# Mutating a minibinder against a Streptomyces transposase family protein

The target was a transposase family protein from an unclassified Streptomyces.

Target sequence: MLLELFPYLSALLIEEVERQPDKVVLRTRVRSATGTCRCGQSSAQVHGRYVRRLRDVAVGGLGVVIELCVRRFRCENPACTAVTFAEQIAD

Starting minibinder: SRELEEFEAIVEREYPEELDRMFAEGARPGPDYKEILQRLMELIGEAMRKHGVSPEIAVALFARIARRILGL

All structures and effects on binding described here were predicted by computer, not measured.

## Step 1: L70W

The binder mutation L70W was expected to reduce affinity relative to the starting design, the first parent. In helix 4, L70 had rested against target R19 and V24, with a backbone hydrogen bond to R19. Tryptophan kept V24 and reached V17 but lost that bond, while binder R67 lost its bond to the target L62 backbone. The bulky ring may have shifted the helix end, and it was discarded.

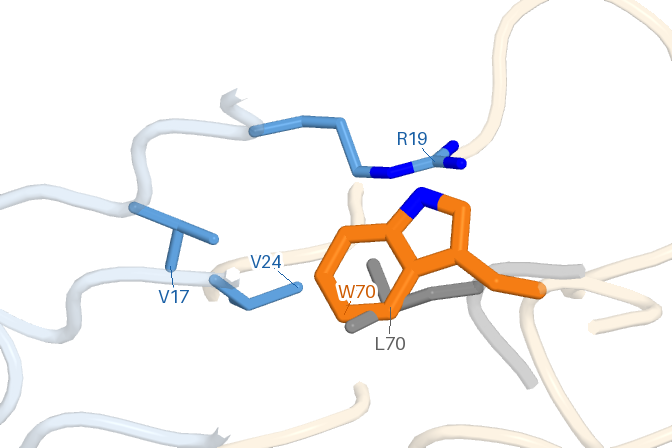
L70W beside target V17, R19 and V24, with the old side chain gray, the new one orange and target residues blue. Throughout, dashed lines are the polar contacts of just the one model drawn; the description keeps to bonds found in a majority of the models.

## Step 2: M41Y

Predicted affinity fell with M41Y in helix 3, so the parent stayed. Methionine had nestled among target L9, L12 and I14. Tyrosine could not be placed reliably, but a rigid ring with a polar tip plausibly suited this greasy patch less than a flexible chain.

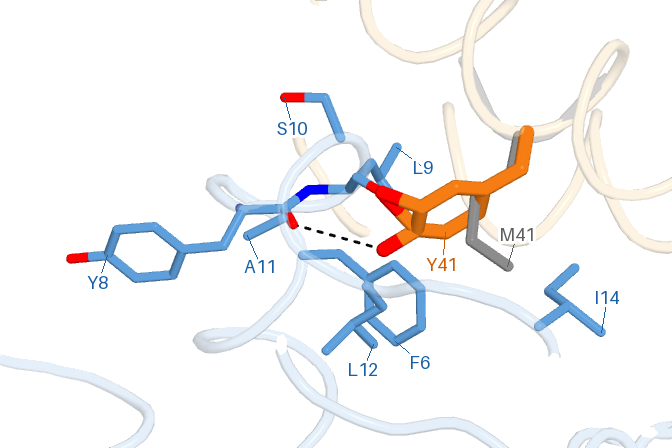
M41Y with target residues including L9, L12 and I14.

## Step 3: V59I

V59I was expected to leave affinity about the same and was not adopted. In helix 4, valine had touched target F6, and isoleucine added L9 and R55. Binder A63 and L70 lost packing against target V64 and R19, respectively, perhaps offsetting the gain.

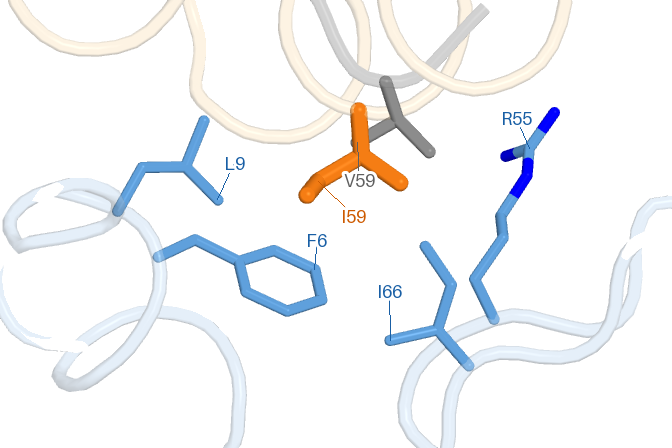
V59I with target F6, L9, R55 and I66.

## Step 4: E56I and A58L

Together, E56I and A58L in helix 4 made little difference to computed affinity, and neither was kept. Binder E56 had grazed target L3, whereas isoleucine found no stable partner. Leucine at 58 turned a marginal contact with target L9 into hydrophobic packing, but its separate effect was unknown.

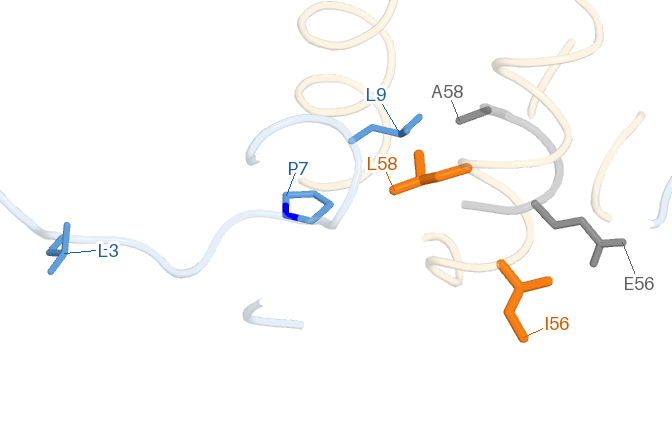
E56I and A58L with target L3, P7 and L9.

## Step 5: G45M

G45M was expected to reduce affinity and was dropped. This helix 3 glycine had only brushed target L9, and the methionine's position was uncertain. There may have been too little room for a long side chain.

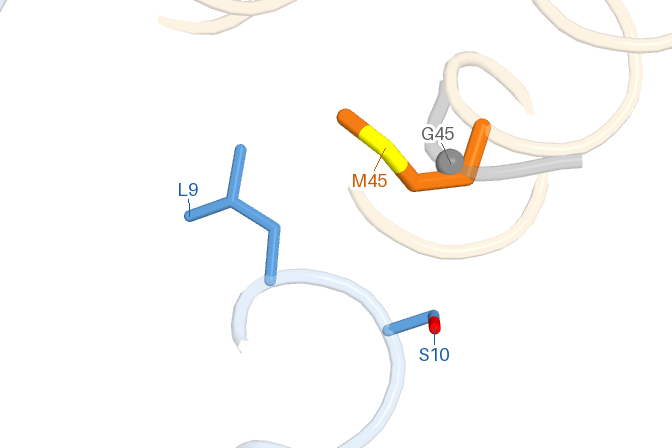
G45M with target L9 and S10.

## Step 6: E42Y and R67K

Modelled affinity held roughly level with E42Y and R67K, leaving the parent in place. In helix 3, tyrosine traded E42's salt bridge with target R31 for packing against S10. In helix 4, lysine, also a hydrogen bond donor, preserved arginine's bond to the target L62 backbone and added contact with V64.

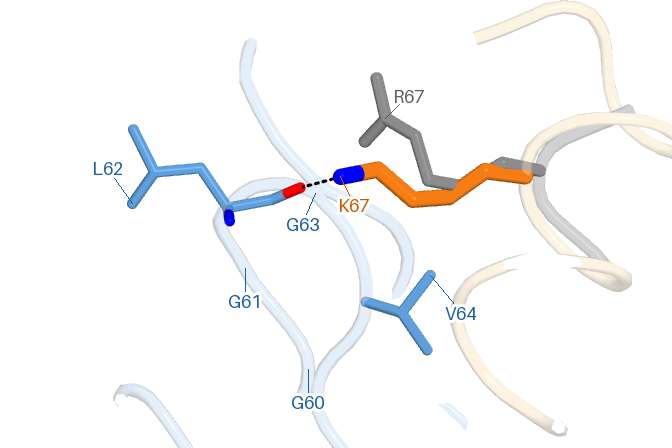
R67K with target L62, G63 and V64.

## Step 7: Y33V

No appreciable change in affinity was expected from Y33V, which was set aside. The helix 3 tyrosine had skimmed target V17 and R19, and valine skimmed only V17. Although some packing shifted elsewhere, the ring appeared to contribute little.

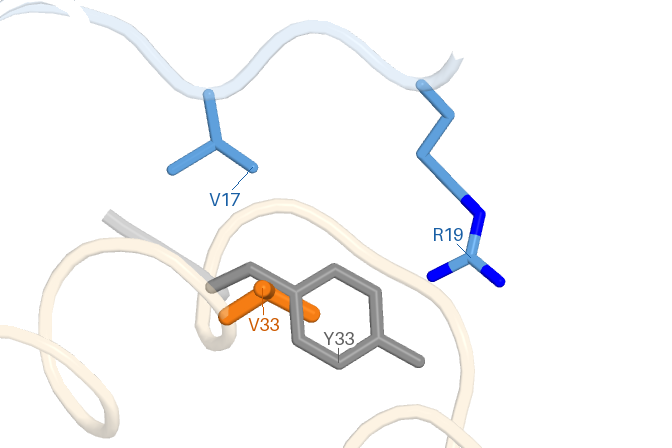
Y33V with target V17 and R19.

## Step 8: Q38Y

Q38Y was expected to reduce affinity sharply and was rejected. From helix 3, glutamine had hydrogen bonded to the backbone of target L12 and I14 while lying against L13 and I14. Tyrosine had no dependable placement. An amide can donate and accept hydrogen bonds along an exposed strand, a pairing the ring probably could not reproduce.

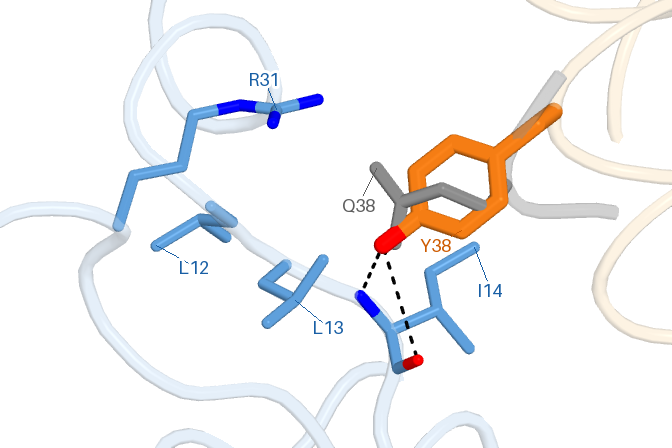
Q38Y with target L12, L13, I14 and R31.

## Step 9: R49Y

With R49Y, predicted affinity was essentially unchanged, and the parent remained. The helix 3 arginine had hydrogen bonded to target S10, while tyrosine made no lasting contact. That bond therefore seemed dispensable, though new packing between binder K34 and target V17 may have compensated.

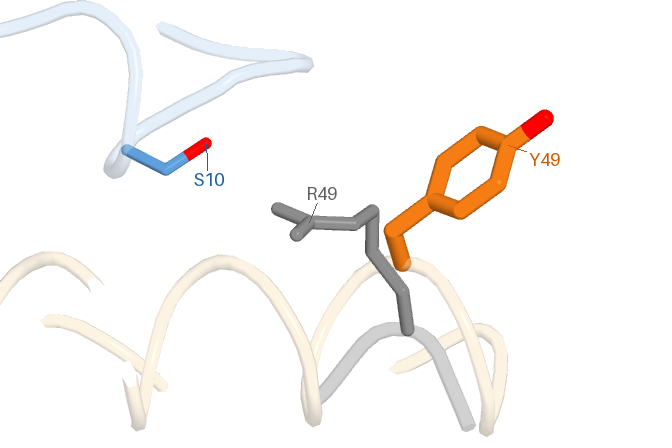
R49Y with target S10.

## Step 10: Q38L

A large reduction in affinity was expected for Q38L, so glutamine stayed. Leucine's placement was unresolved. It is close to glutamine in size, but its side chain cannot hydrogen bond to target L12 and I14, suggesting that polar chemistry mattered here beyond fit alone.

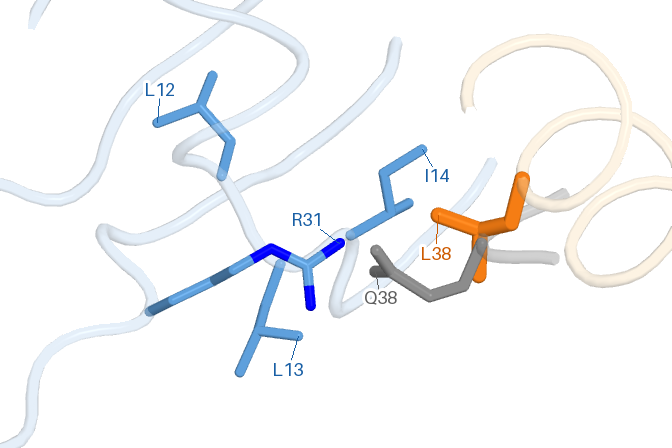
Q38L with target L12, L13, I14 and R31.

## Step 11: Q38E

Q38E was also expected to reduce affinity greatly and was discarded. No trustworthy geometry emerged for glutamate. It has nearly glutamine's shape, but carries a negative charge and lacks the amide donor, probably making it a poor partner for the target strand's carbonyl oxygens.

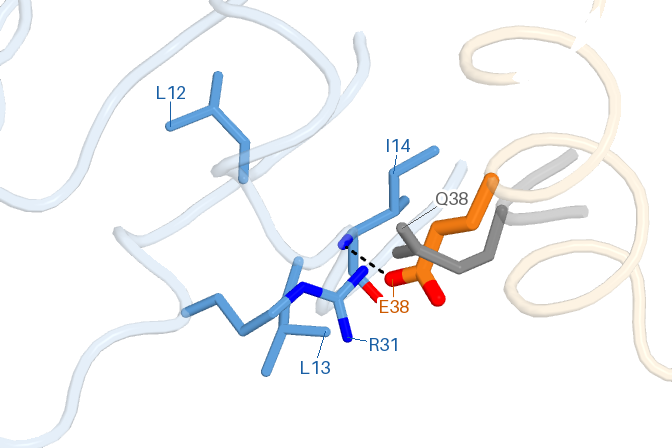
Q38E with target L12, L13, I14 and R31.

## Step 12: R49Q and F62M

The pair R49Q and F62M was expected to enhance affinity, and this design became the parent. Glutamine at 49 gave up the bond to target S10, only grazing P7 and S10. In helix 4, binder F62 had pressed against target L26 and I66, and methionine retained I66.

These thinner contacts did not explain the gain. Flexible methionine may have fitted the hydrophobic surface more comfortably, but neither mutation was tested alone.

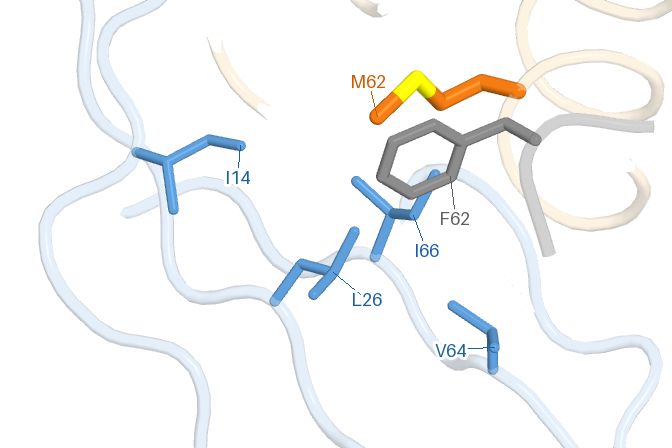
F62M with target I14, L26, V64 and I66.

## Step 13: L70V

Against the new parent, L70V reduced predicted affinity and was not kept. Valine made a backbone hydrogen bond to target R19 but lost leucine's packing against V24, and binder L37 lost contact with target L26. Since tryptophan had also fared worse, leucine's intermediate size seemed to suit this site.

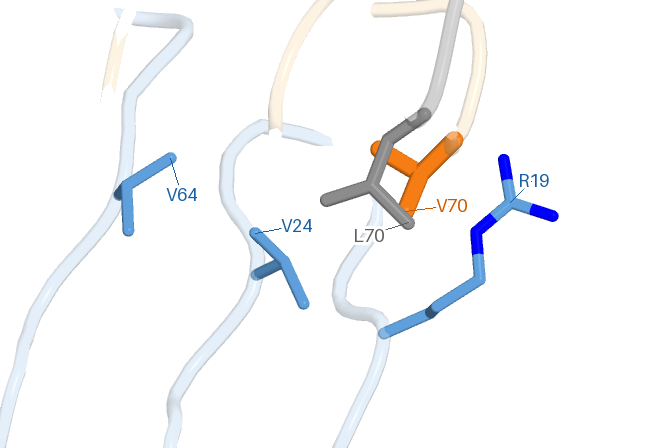
L70V with target R19, V24 and V64.

## Step 14: M48Q

M48Q was expected to enhance affinity greatly and joined R49Q and F62M in the parent. In helix 3, methionine had leaned on target Y8. Glutamine kept that contact and added hydrogen bonds to the backbone of target P7 and L9. In helix 4, binder E56 gained packing and a hydrogen bond with target L2, and binder A58 settled against target L9.

The amide probably satisfied backbone groups that methionine could not, helping to seat the target's N-terminal segment against both helices.

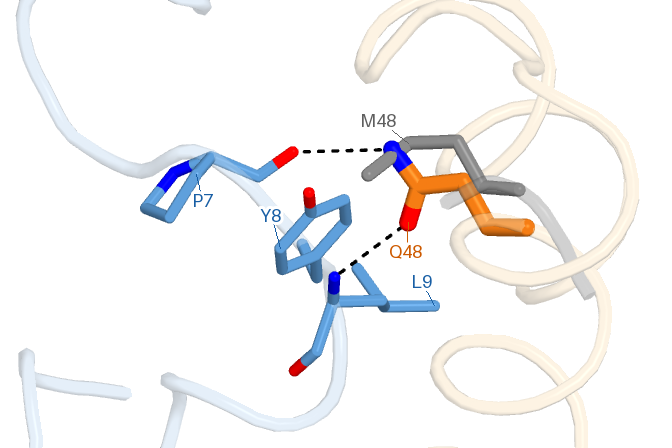
M48Q with target P7, Y8 and L9.

## Step 15: Q38E and G45S

Computed affinity dropped steeply when Q38E was combined with G45S, and both were rejected. Glutamate kept the bond to the target I14 backbone but lost the one to L12, consistent with its missing donor. Serine touched target S10, while binder K34 and Q48 lost their bonds to target E15 and L9, respectively. Its earlier result alone made Q38E the likely cause, leaving serine's effect unclear.

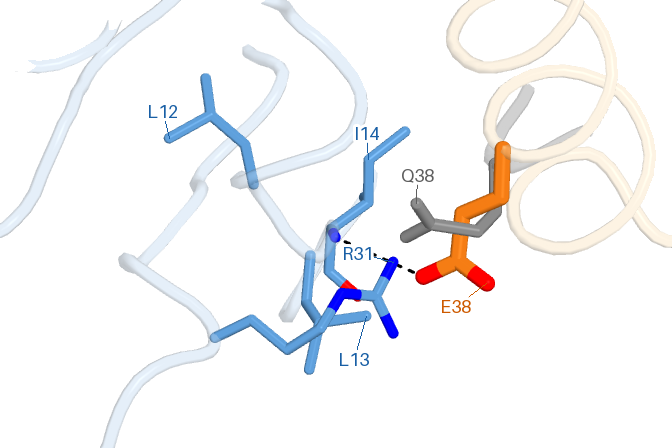
Q38E with target L12, L13, I14 and R31.

## Step 16: Y33L and V59I

Y33L with V59I was expected to have little effect on affinity, so the parent stood. Leucine at 33, like tyrosine, scarcely reached target V17 and R19. Isoleucine at 59 kept valine's contacts with target L2, F6 and L54 and added L9 and I66. As in step 3, broader packing here came without a predicted benefit.

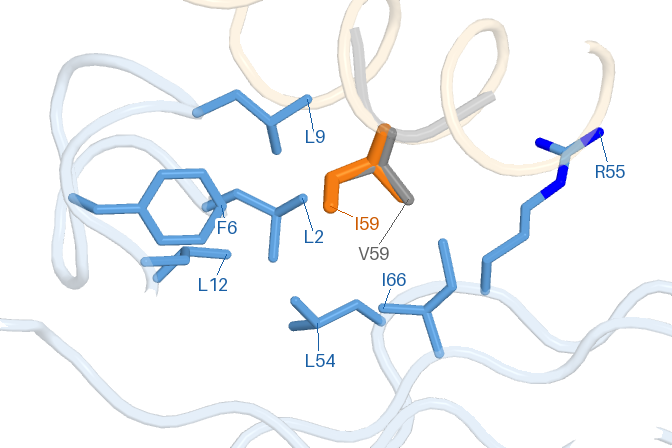
V59I with target residues including L2, F6, L9, L54 and I66.

## Step 17: A58I

A58I was expected to reduce affinity severely and was not carried forward. Both side chains touched target L9, but with isoleucine, binder P55 and V59 lost their packing against target L2, and binder E56 lost its bond to that residue's backbone. Leucine had been tolerated alongside E56I in an earlier parent, so size alone was an unlikely explanation. Isoleucine's branching near the backbone, or a closer fit after M48Q, may have been responsible.

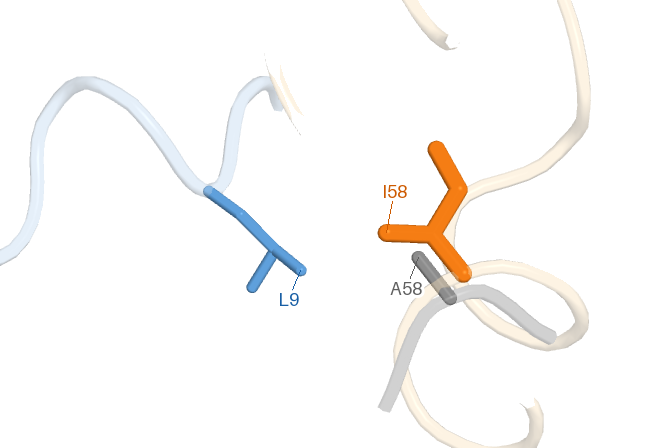
A58I with target L9.

## The final design: M48Q, R49Q and F62M

The best design came from step 14 and was predicted to bind far more strongly than the starting minibinder, with a confidently modelled interface.

Final sequence: SRELEEFEAIVEREYPEELDRMFAEGARPGPDYKEILQRLMELIGEAQQKHGVSPEIAVALMARIARRILGL

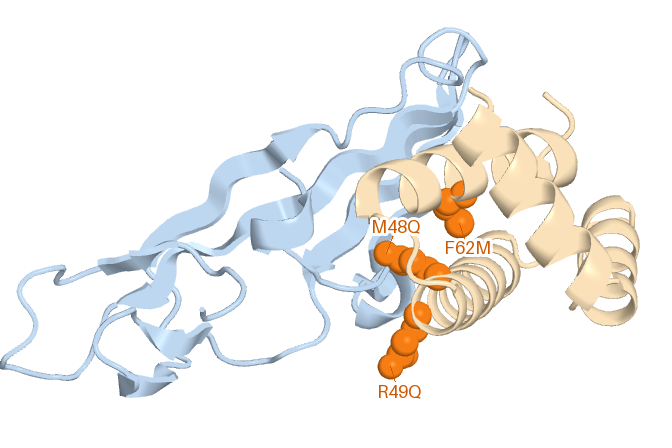
The final complex, with the target pale blue, the binder pale orange and the M48Q, R49Q and F62M side chains as orange spheres.

## What this target wants from a binder

The predictions favored hydrophobic packing flanked by hydrogen bonds to the target's backbone. On binder helix 3, that meant glutamine at 38 for target L12 and I14, and glutamine at 48 for target P7 and L9. Between them, flexible M41 covered target L9, L12 and I14, and G45 probably left needed room.

On helix 4, they favored alanine at 58 against target L9, valine or isoleucine at 59 against target L2 and F6, and leucine at 70 against target V24. Methionine at 62, facing target I66, was favored together with glutamine at 49. Binder positions 33 and 49 tolerated varied side chains.

The changes to avoid, by these predictions, were replacing the amide at 38, even with glutamate, and introducing tyrosine at 41, methionine at 45, isoleucine at 58, or tryptophan or valine at 70.